# Substitutions in an antibody Fv against a winged helix-turn-helix protein

A tryptophan on a loop is the most distinctive residue of this site on the target, a winged helix-turn-helix domain-containing protein from Bacillota. The site also takes in strands, further loops and helices bearing charged side chains.

Target: MCTAPVSLSKKYNGLDVNYFTRTVTDDKGDKIHLTAKEFDLLYFLSSHKGQVFTKEQIYENVWGYDNVPDASNLSSFIRKIRLKIEPYPDNPRYIITVWGVGYKFSGEEKP

Starting Fv: VH: QITLKESGPTLVKPTQTLTLTCTVSGFSLTHYKVHWIRQPPGKALEWLGVITSKDEKYYNAAFMSRLTITKDNSKNQVVLTMNNMDPVDTATYYCARIDVRTELFAYWGQGTLVTVSS VL: DIQMTQSPSSLSASVGDRVTITCKASQDIDGLLAWYQQKPGKAPKLLIYDVSNRYTGVPDRFSGSGYGTDFTFTISSLQPEDIATYFCQQSLDGLSTFGQGTKLEIK

Co-folded model of the target and the binder:
């Protein structure tokens, strides 16, 4: 029995994330270039929409337990992603800082 | 042209309440935070607090008991209120906005010196 | 609170000299360290962010380095227009603290 493939694309207001092709496009259809790790972080957070993750949890899940980055800081990494995907990075709609705790994904899905 | 400009009294008596207004242009208060920072003469800058695009307020613990920040998005104004002023509060008061590329204060008002004395 | 300690508090140097200013944080700040220039009567001007990156329009003679808690700001060849106070800022967790400043004068 063959079932229809489930769409691996999630559409948010202003952002289309294709998990199969690992691509992100804006609402004009223009491709937003993310590095492999930038996409991994976006994929991780958006796959657990609404859940708050600490800095340590994000490192473990995106970089792996044994691969903690030497020189990177998560705040700078989040800033770079926001610059690429947020219309207003100082008032984000996708990757939200939860002050004193960490980060979550809050993109509003299109019906 | 991103601009910020502080306005308000330059002389305040001890125990009085200071009210300063930051008028912004070139950006919307619905999209950007505005910070208040002060500098006593010859001393370090002191971050006072921030009001976010979503009207959330965060204050430096040293000042939070007497500090209030509010805004009016339609008037492009952010208001600092500081109660019970003392001569040690004499300082130049700035409002500032970050550059999103750096997340650091690249846009400052010219500052206003507030002197607190009898 | 994270405290930022600068040294020296003031210094005097000749045009063409290499000038070095240090800043020490009371704890690790994840590389969220900036340097500002402030001329008398003016608002601060951002020079360096993320320890070592020059902000737009900042001349090559200004540089930064460091990691962890120990940071250095350098002017490679001092110019007359560099008379100012220089200070560092940390911004970990969105709560900024500033160094007390280093007043730089030309001999």
């Amino acid at each position: 029995m063959c079932t229809a493939p489930v769409s691996l694309s999630k559409k948010y207001n202003g952002l289309d994330v294709n998990y199969f092709t690992r691509t992100v496009t804006d609402d004009k259809g223009d491709k937003i270039h993310l590095t492999a790790k930038e996409f991994d972080l976006l994929y991780f957070l958006s796959s657990h929409k609404g859940q708050v993750f600490t800095k340590e949890q994000i490192y473990e899940n995106v970089w792996g337990y044994d691969n903690v980055p030497d020189a990177s800081n998560l705040s700078s990494f989040i800033r770079k992603i926001r610059l690429k995907i947020e219309p207003y990075p100082d008032n984000p709609r996708y990757i939200i800082t939860v002050w004193g705790v960490g980060y979550k994904f809050s993109g509003e899905e299109k019906p | 042209q991103i601009t910020l400009k502080e306005s308000g009294p330059t002389l305040v008596k001890p125990t009085q309440t200071l009210t300063l207004t930051c008028t912004v242009s070139g950006f919307s208060l619905t999209h950007y935070k505005v910070h208040w920072i002060r500098q006593p003469p010859g001393k370090a800058l002191e971050w006072l607090g921030v009001i976010t695009s979503k009207d959330e307020k965060y204050y430096n613990a040293a000042f939070m008991s007497r500090l209030t920040i509010t805004k009016d998005n339609s008037k492009n104004q952010v208001v600092l209120t500081m109660n019970n002023m003392d001569p040690v509060d004499t300082a130049t008061y700035y409002c500032a906005r970050i550059d999103v590329r750096t997340e650091l204060f690249a846009y400052w008002g010219q500052g206003t010196l507030v002197t607190v004395s009898s | 609170d994270i405290q930022m300690t600068q040294s020296p508090s003031s210094l005097s140097a000749s045009v063409g000299d290499r000038v070095t200013i240090t800043c020490k944080a009371s704890q690790d700040i994840d590389g969220l360290l900036a340097w500002y220039q402030q001329k008398p009567g003016k608002a601060p001007k951002l020079l360096i962010y993320d320890v070592s990156n020059r902000y737009t329009g900042v001349p090559d003679r200004f540089s930064g380095s460091g990691y962890g808690t120990d940071f250095t700001f350098t002017i490679s060849s001092l110019q007359p227009e560099d008379i100012a106070t220089y200070f560092c800022q940390q911004s970990l967790d969105g709560l900024s603290t500033f160094g007390q400043g280093t007043k730089l004068e030309i001999k």

Binder residues are marked VH or VL, and numbering runs sequentially along each chain, following no antibody scheme. All structures and binding effects here are computed, so they are plausible estimates rather than measurements. Each trial alters the baseline, meaning the best design so far.

## Trial 1: VH Arg101Gln

What follows when this CDR-H3 arginine becomes a neutral glutamine?

Prediction: The variant is expected to be a much weaker binder. VH Arg101 hydrogen-bonds through its backbone to target Arg79. Glutamine could do the same, and the variant has no reliable pose, so the contacts leave the loss unexplained.

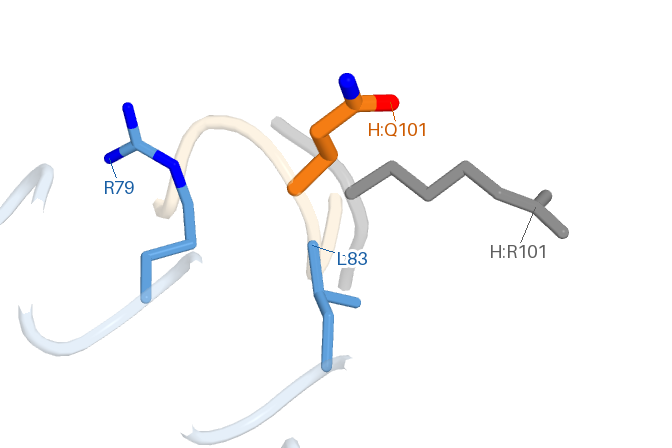
VH Arg101Gln near target Arg79 and Leu83, with the old side chain gray, the new one orange and target residues blue. These views use one predicted model apiece and draw its polar contacts as dashes; the text goes by what most predictions agree on, which may be fewer bonds.

## Trial 2: VH His31Ile

How does isoleucine compare with histidine in CDR-H1?

Prediction: It is strongly disfavored by the calculation. VH His31 rests against target Tyr88, whereas the variant cannot be placed confidently. A flat, polar ring may suit the tyrosine better than a branched aliphatic group.

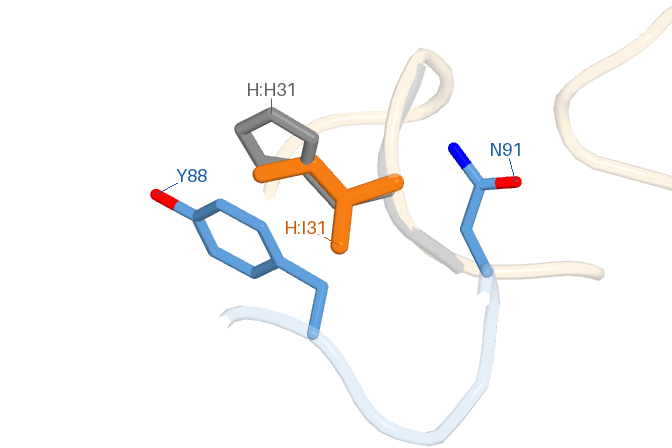
VH His31Ile, laid onto the baseline pose, with target Tyr88 and Asn91.

## Trial 3: VH Val100Gly

What does removing this CDR-H3 side chain do?

Prediction: Removal is predicted to impair binding severely. VH Val100 nestles against target Leu83 and Pro89, and no dependable pose emerges without it. Glycine probably sacrifices hydrophobic contact and loosens the loop.

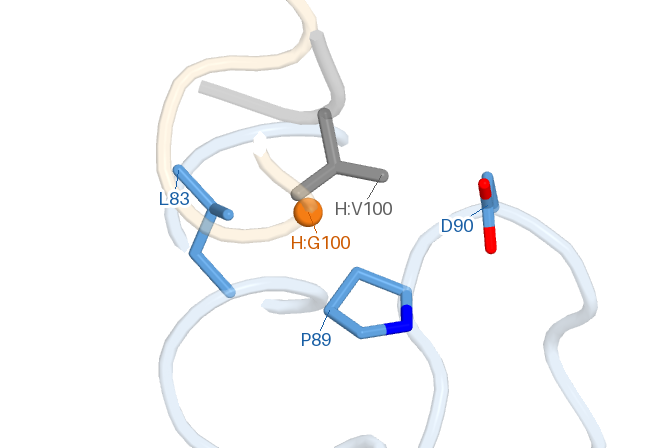
VH Val100Gly with target Leu83, Pro89 and Asp90.

## Trial 4: VL Leu32Arg

How does a positive charge fare here in CDR-L1?

Prediction: It is predicted to be tolerated, without gain. VL Leu32 lies against target Ser75, while arginine brings its charge near target Arg79. Any repulsion appears small or offset. The starting design remains the baseline.

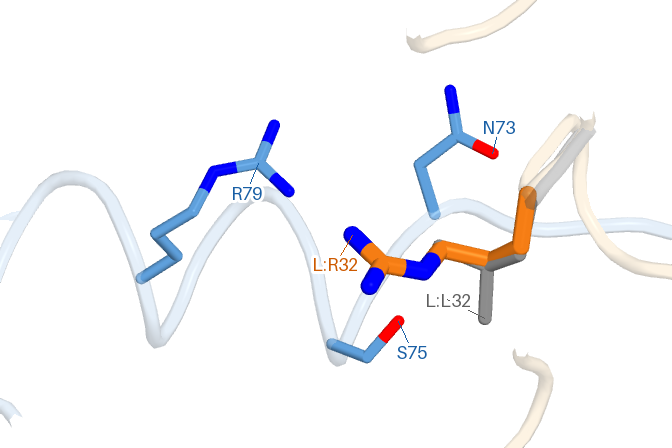
VL Leu32Arg with target Asn73, Ser75 and Arg79.

## Trial 5: VL Asp93Leu

What happens when leucine replaces aspartate in CDR-L3?

Prediction: The substitution is predicted to improve binding and enters the baseline. VL Asp93 only grazes target Trp99. Leucine lies along target Gly100, Val101, Gly102 and Tyr103, with a hydrogen bond between its backbone and that of Gly100. This largely nonpolar stretch probably suits leucine better than a carboxylate, which is costly to remove from water.

Elsewhere, VH Lys33 gains contact with target Trp99 and a hydrogen bond to the target Asp90 backbone, and VH Glu103 forms a salt bridge with target Arg82. VH Arg101 loses its bond to target Arg79.

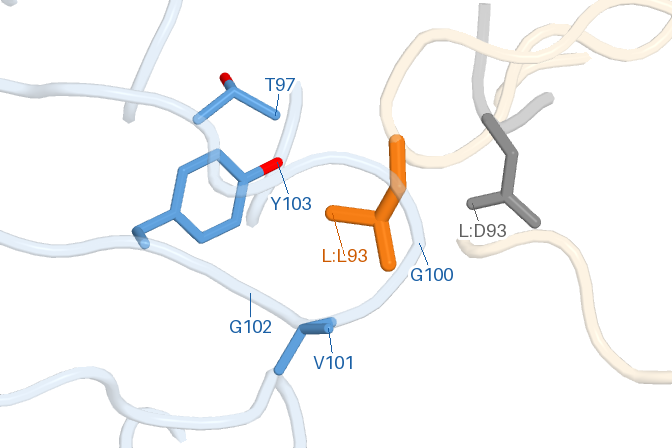
VL Asp93Leu with target Thr97 and Gly100 through Tyr103.

## Trial 6: VL Gly94Val

What is the effect of valine at the next CDR-L3 position?

Prediction: It is predicted to be highly damaging. VL Gly94 brushes target Trp99, and the valine variant lacks a trustworthy pose. The loop may need glycine's small size or backbone freedom.

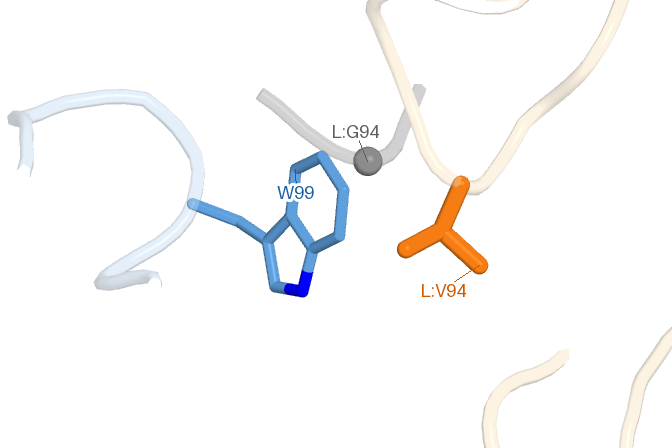
VL Gly94Val with target Trp99.

## Trial 7: VL Tyr49Trp

Does a larger ring at this framework position matter?

Prediction: Binding is expected to stay about the same, and tyrosine is kept. Either ring only skims target Arg79, so the extra surface presumably adds little. The salt bridge from VL Asp30 to target Lys55 disappears at no evident cost.

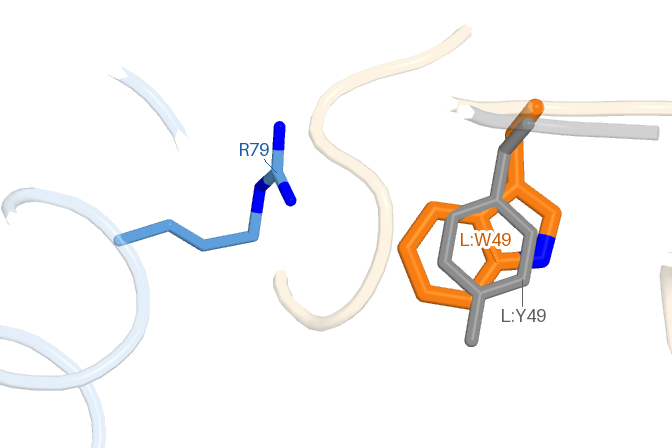
VL Tyr49Trp with target Arg79.

## Trial 8: VH Tyr58Lys

How does lysine compare with tyrosine in CDR-H2?

Prediction: This variant is expected to be a weaker binder. Both side chains contact target Trp99. However, VH Lys33 loses its contacts with target Trp99 and the Asp90 backbone, and VL Asp30 loses its salt bridge with target Lys55. Whether these losses cause the decline is unclear.

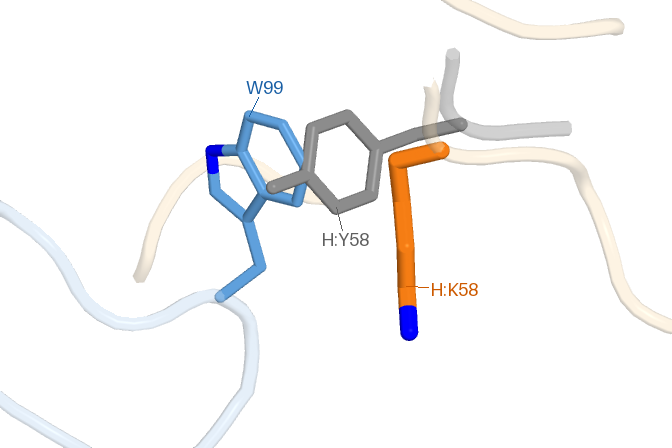
VH Tyr58Lys with target Trp99.

## Trial 9: VL Asp30Phe

What if this CDR-L1 aspartate becomes phenylalanine?

Prediction: The calculation strongly disfavors it. VL Asp30 pairs with target Lys55 and hydrogen-bonds to target Asn73 and Ser75, while the variant's placement is uncertain. A bulky nonpolar ring probably cannot replace the carboxylate in this polar patch.

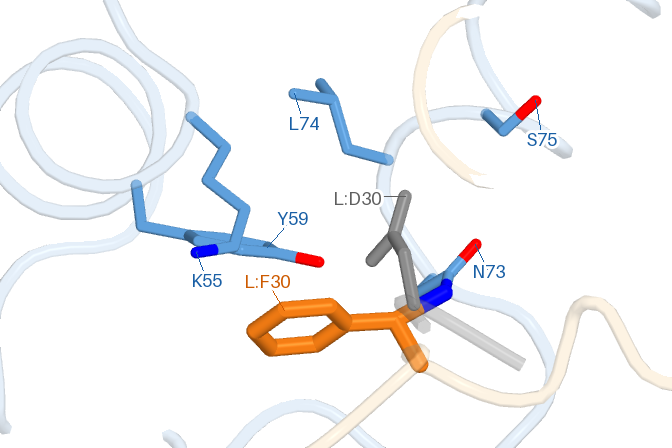
VL Asp30Phe with target Lys55, Tyr59, Asn73, Leu74 and Ser75.

## Trial 10: VH Tyr58Arg

What does arginine do in place of the CDR-H2 tyrosine?

Prediction: Arginine is predicted to impair binding. It still leans on target Trp99, and VH Arg101 regains its backbone bond to target Arg79, so the contacts do not account for the decline.

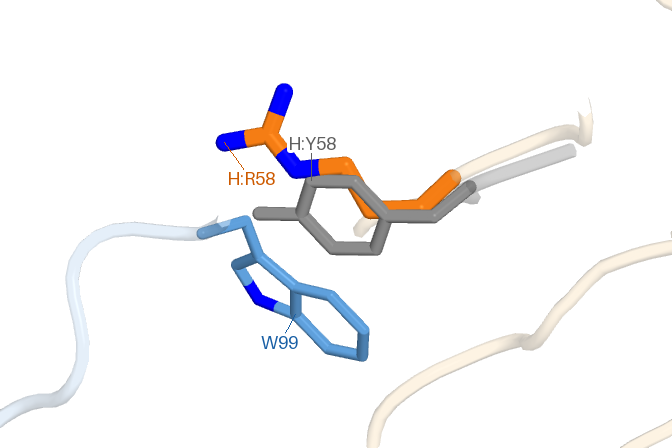
VH Tyr58Arg with target Trp99.

## Trial 11: VH Leu104Met

What comes of exchanging leucine for methionine in CDR-H3?

Prediction: The exchange is predicted to be advantageous and joins VL Asp93Leu in the baseline. Neither residue contacts the target consistently, and VH Glu103 loses its salt bridge with target Arg82. The contacts offer no explanation, although flexible methionine might help the loop settle within the Fv.

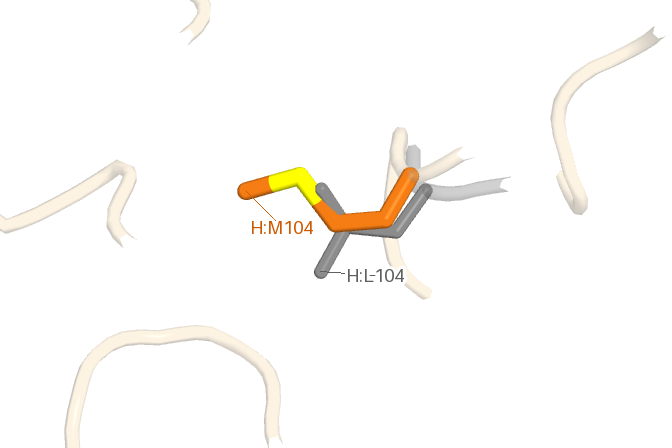
VH Leu104Met, with no target residue close enough to draw.

## Trial 12: VL Gly94Phe

How does an aromatic ring fare in place of the CDR-L3 glycine?

Prediction: A far weaker binder is expected. Phenylalanine presses against target Thr97 and Trp99, which glycine scarcely reaches. But VL Leu93 loses its backbone bond to target Gly100 and its contact with Val101, and VL Asp30 no longer rests on target Lys55. As with valine, added bulk may distort the loop's fit.

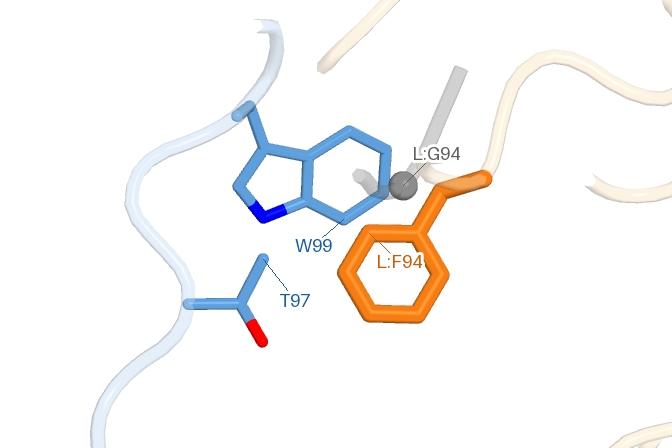
VL Gly94Phe with target Thr97 and Trp99.

## Trial 13: VL Leu95Ile

Does moving the branch point of this CDR-L3 side chain matter?

Prediction: Isoleucine is predicted to be tolerated, and leucine stays. VL Leu95 sits against target Gly100, whereas isoleucine only brushes target Trp99 and Gly100. Close packing here seems to contribute little.

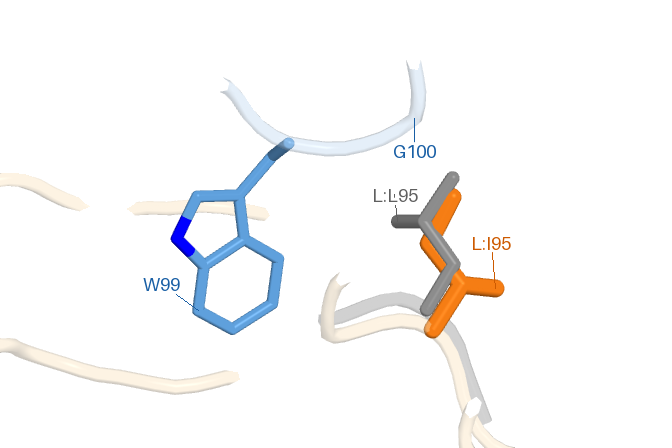
VL Leu95Ile with target Trp99 and Gly100.

## Trial 14: VL Asp30Gly

What follows when glycine replaces this CDR-L1 aspartate?

Prediction: The substitution is predicted to be very damaging. In this baseline, VL Asp30 contacts target Lys55 and Leu74 and hydrogen-bonds to target Tyr59, Ala71 and Ser75. Glycine has only marginal contact with target Ala71 and Ser72. VL Asp28 also loses its salt bridge with target Lys55, though VH Arg101 recovers its bond to target Arg79. Together with phenylalanine, this suggests that aspartate's polar network matters.

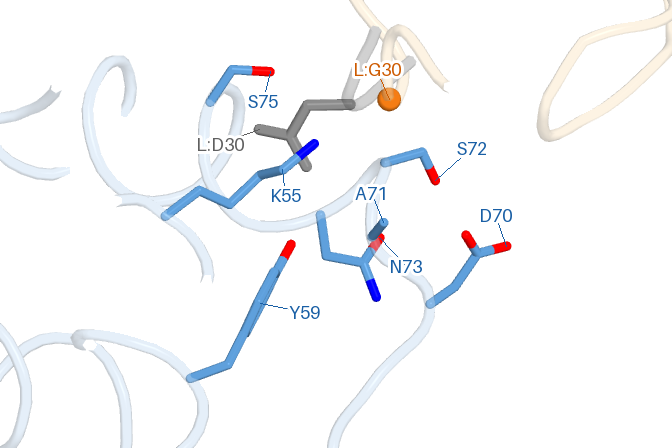
VL Asp30Gly with target residues including Lys55, Tyr59, Ala71, Ser72 and Ser75.

## Trial 15: VH Tyr58Phe

What does removing the CDR-H2 tyrosine's hydroxyl do?

Prediction: The calculation neither favors nor disfavors it, so the baseline holds. Both rings lie against target Trp99, suggesting that the hydroxyl is dispensable.

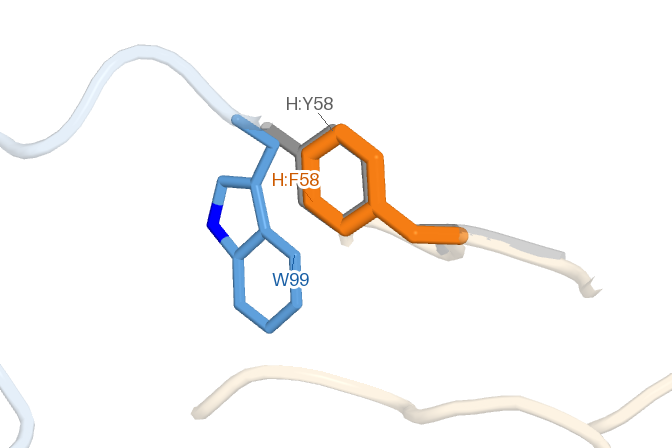
VH Tyr58Phe with target Trp99.

## Trial 16: VH Tyr58Lys

How does lysine fare now that the baseline carries VH Met104?

Prediction: This time it is predicted to be tolerated, but is not adopted. Like tyrosine, it contacts target Trp99. VH Lys33 loses its own contact with that tryptophan, along with its salt bridge to target Asp90 and its bond to the Asp90 backbone. VH Thr52 newly meets target Trp99, perhaps compensating. The contrast with trial 8 suggests that a substitution's cost depends on its background.

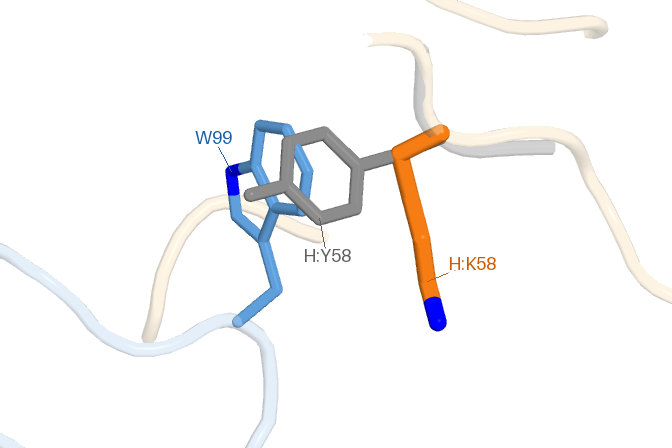
VH Tyr58Lys with target Trp99.

## Trial 17: VL Gly31Gln

What happens when this CDR-L1 glycine becomes glutamine?

Prediction: The variant is expected to bind about equally well, and glycine stays. VL Gly31 makes a backbone-to-backbone hydrogen bond with target Ala71, while glutamine merely grazes target Ala71 and Ser72. New hydrogen bonds may offset this: VL Asp28 and Asp30 both reach target Ser72, and VL Asp30 also reaches the target Asn73 backbone.

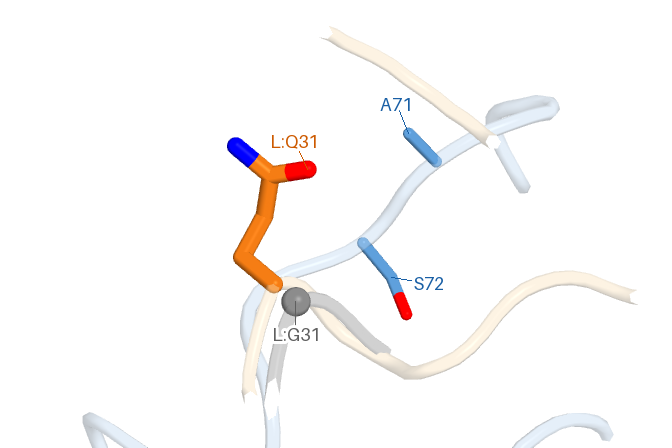
VL Gly31Gln with target Ala71 and Ser72.

## VL Asp93Leu with VH Leu104Met

The best design carries these two substitutions and is expected to be a much stronger binder than the start. Its interface is predicted with moderate confidence.

Final Fv: VH: QITLKESGPTLVKPTQTLTLTCTVSGFSLTHYKVHWIRQPPGKALEWLGVITSKDEKYYNAAFMSRLTITKDNSKNQVVLTMNNMDPVDTATYYCARIDVRTEMFAYWGQGTLVTVSS VL: DIQMTQSPSSLSASVGDRVTITCKASQDIDGLLAWYQQKPGKAPKLLIYDVSNRYTGVPDRFSGSGYGTDFTFTISSLQPEDIATYFCQQSLLGLSTFGQGTKLEIK

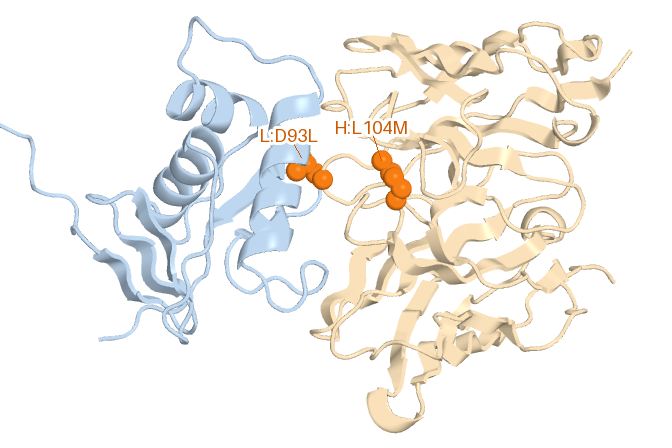
The final complex, with the target pale blue, the binder pale orange and the side chains of VL Asp93Leu and VH Leu104Met as orange spheres.

## What this target wants from a binder

The predictions favor hydrophobic side chains in two places: leucine at VL 93 along target Gly100 to Tyr103, and valine at VH 100 against target Leu83 and Pro89. The polar patch around target Tyr59 and Ser75 favors a hydrogen-bonding aspartate at VL 30, and target Tyr88 favors histidine over isoleucine at VH 31. Beside target Trp99, tyrosine or phenylalanine at VH 58 looks safest, since positive residues at best break even. Arginine at VH 101 and methionine at VH 104 are preferred for reasons the contacts do not reveal.

The modelled interface also pairs VH Lys33 with target Asp90, VL Asp28 with target Lys55, and VH Glu103 and VL Asp50 with target Arg79, although no trial substitutes these residues.

The predictions argue against adding bulk at VL Gly94, stripping the side chain from VH Val100, or giving up the carboxylate of VL Asp30. VL positions 31, 32, 49 and 95 accept the substitutions tried, with no predicted gain.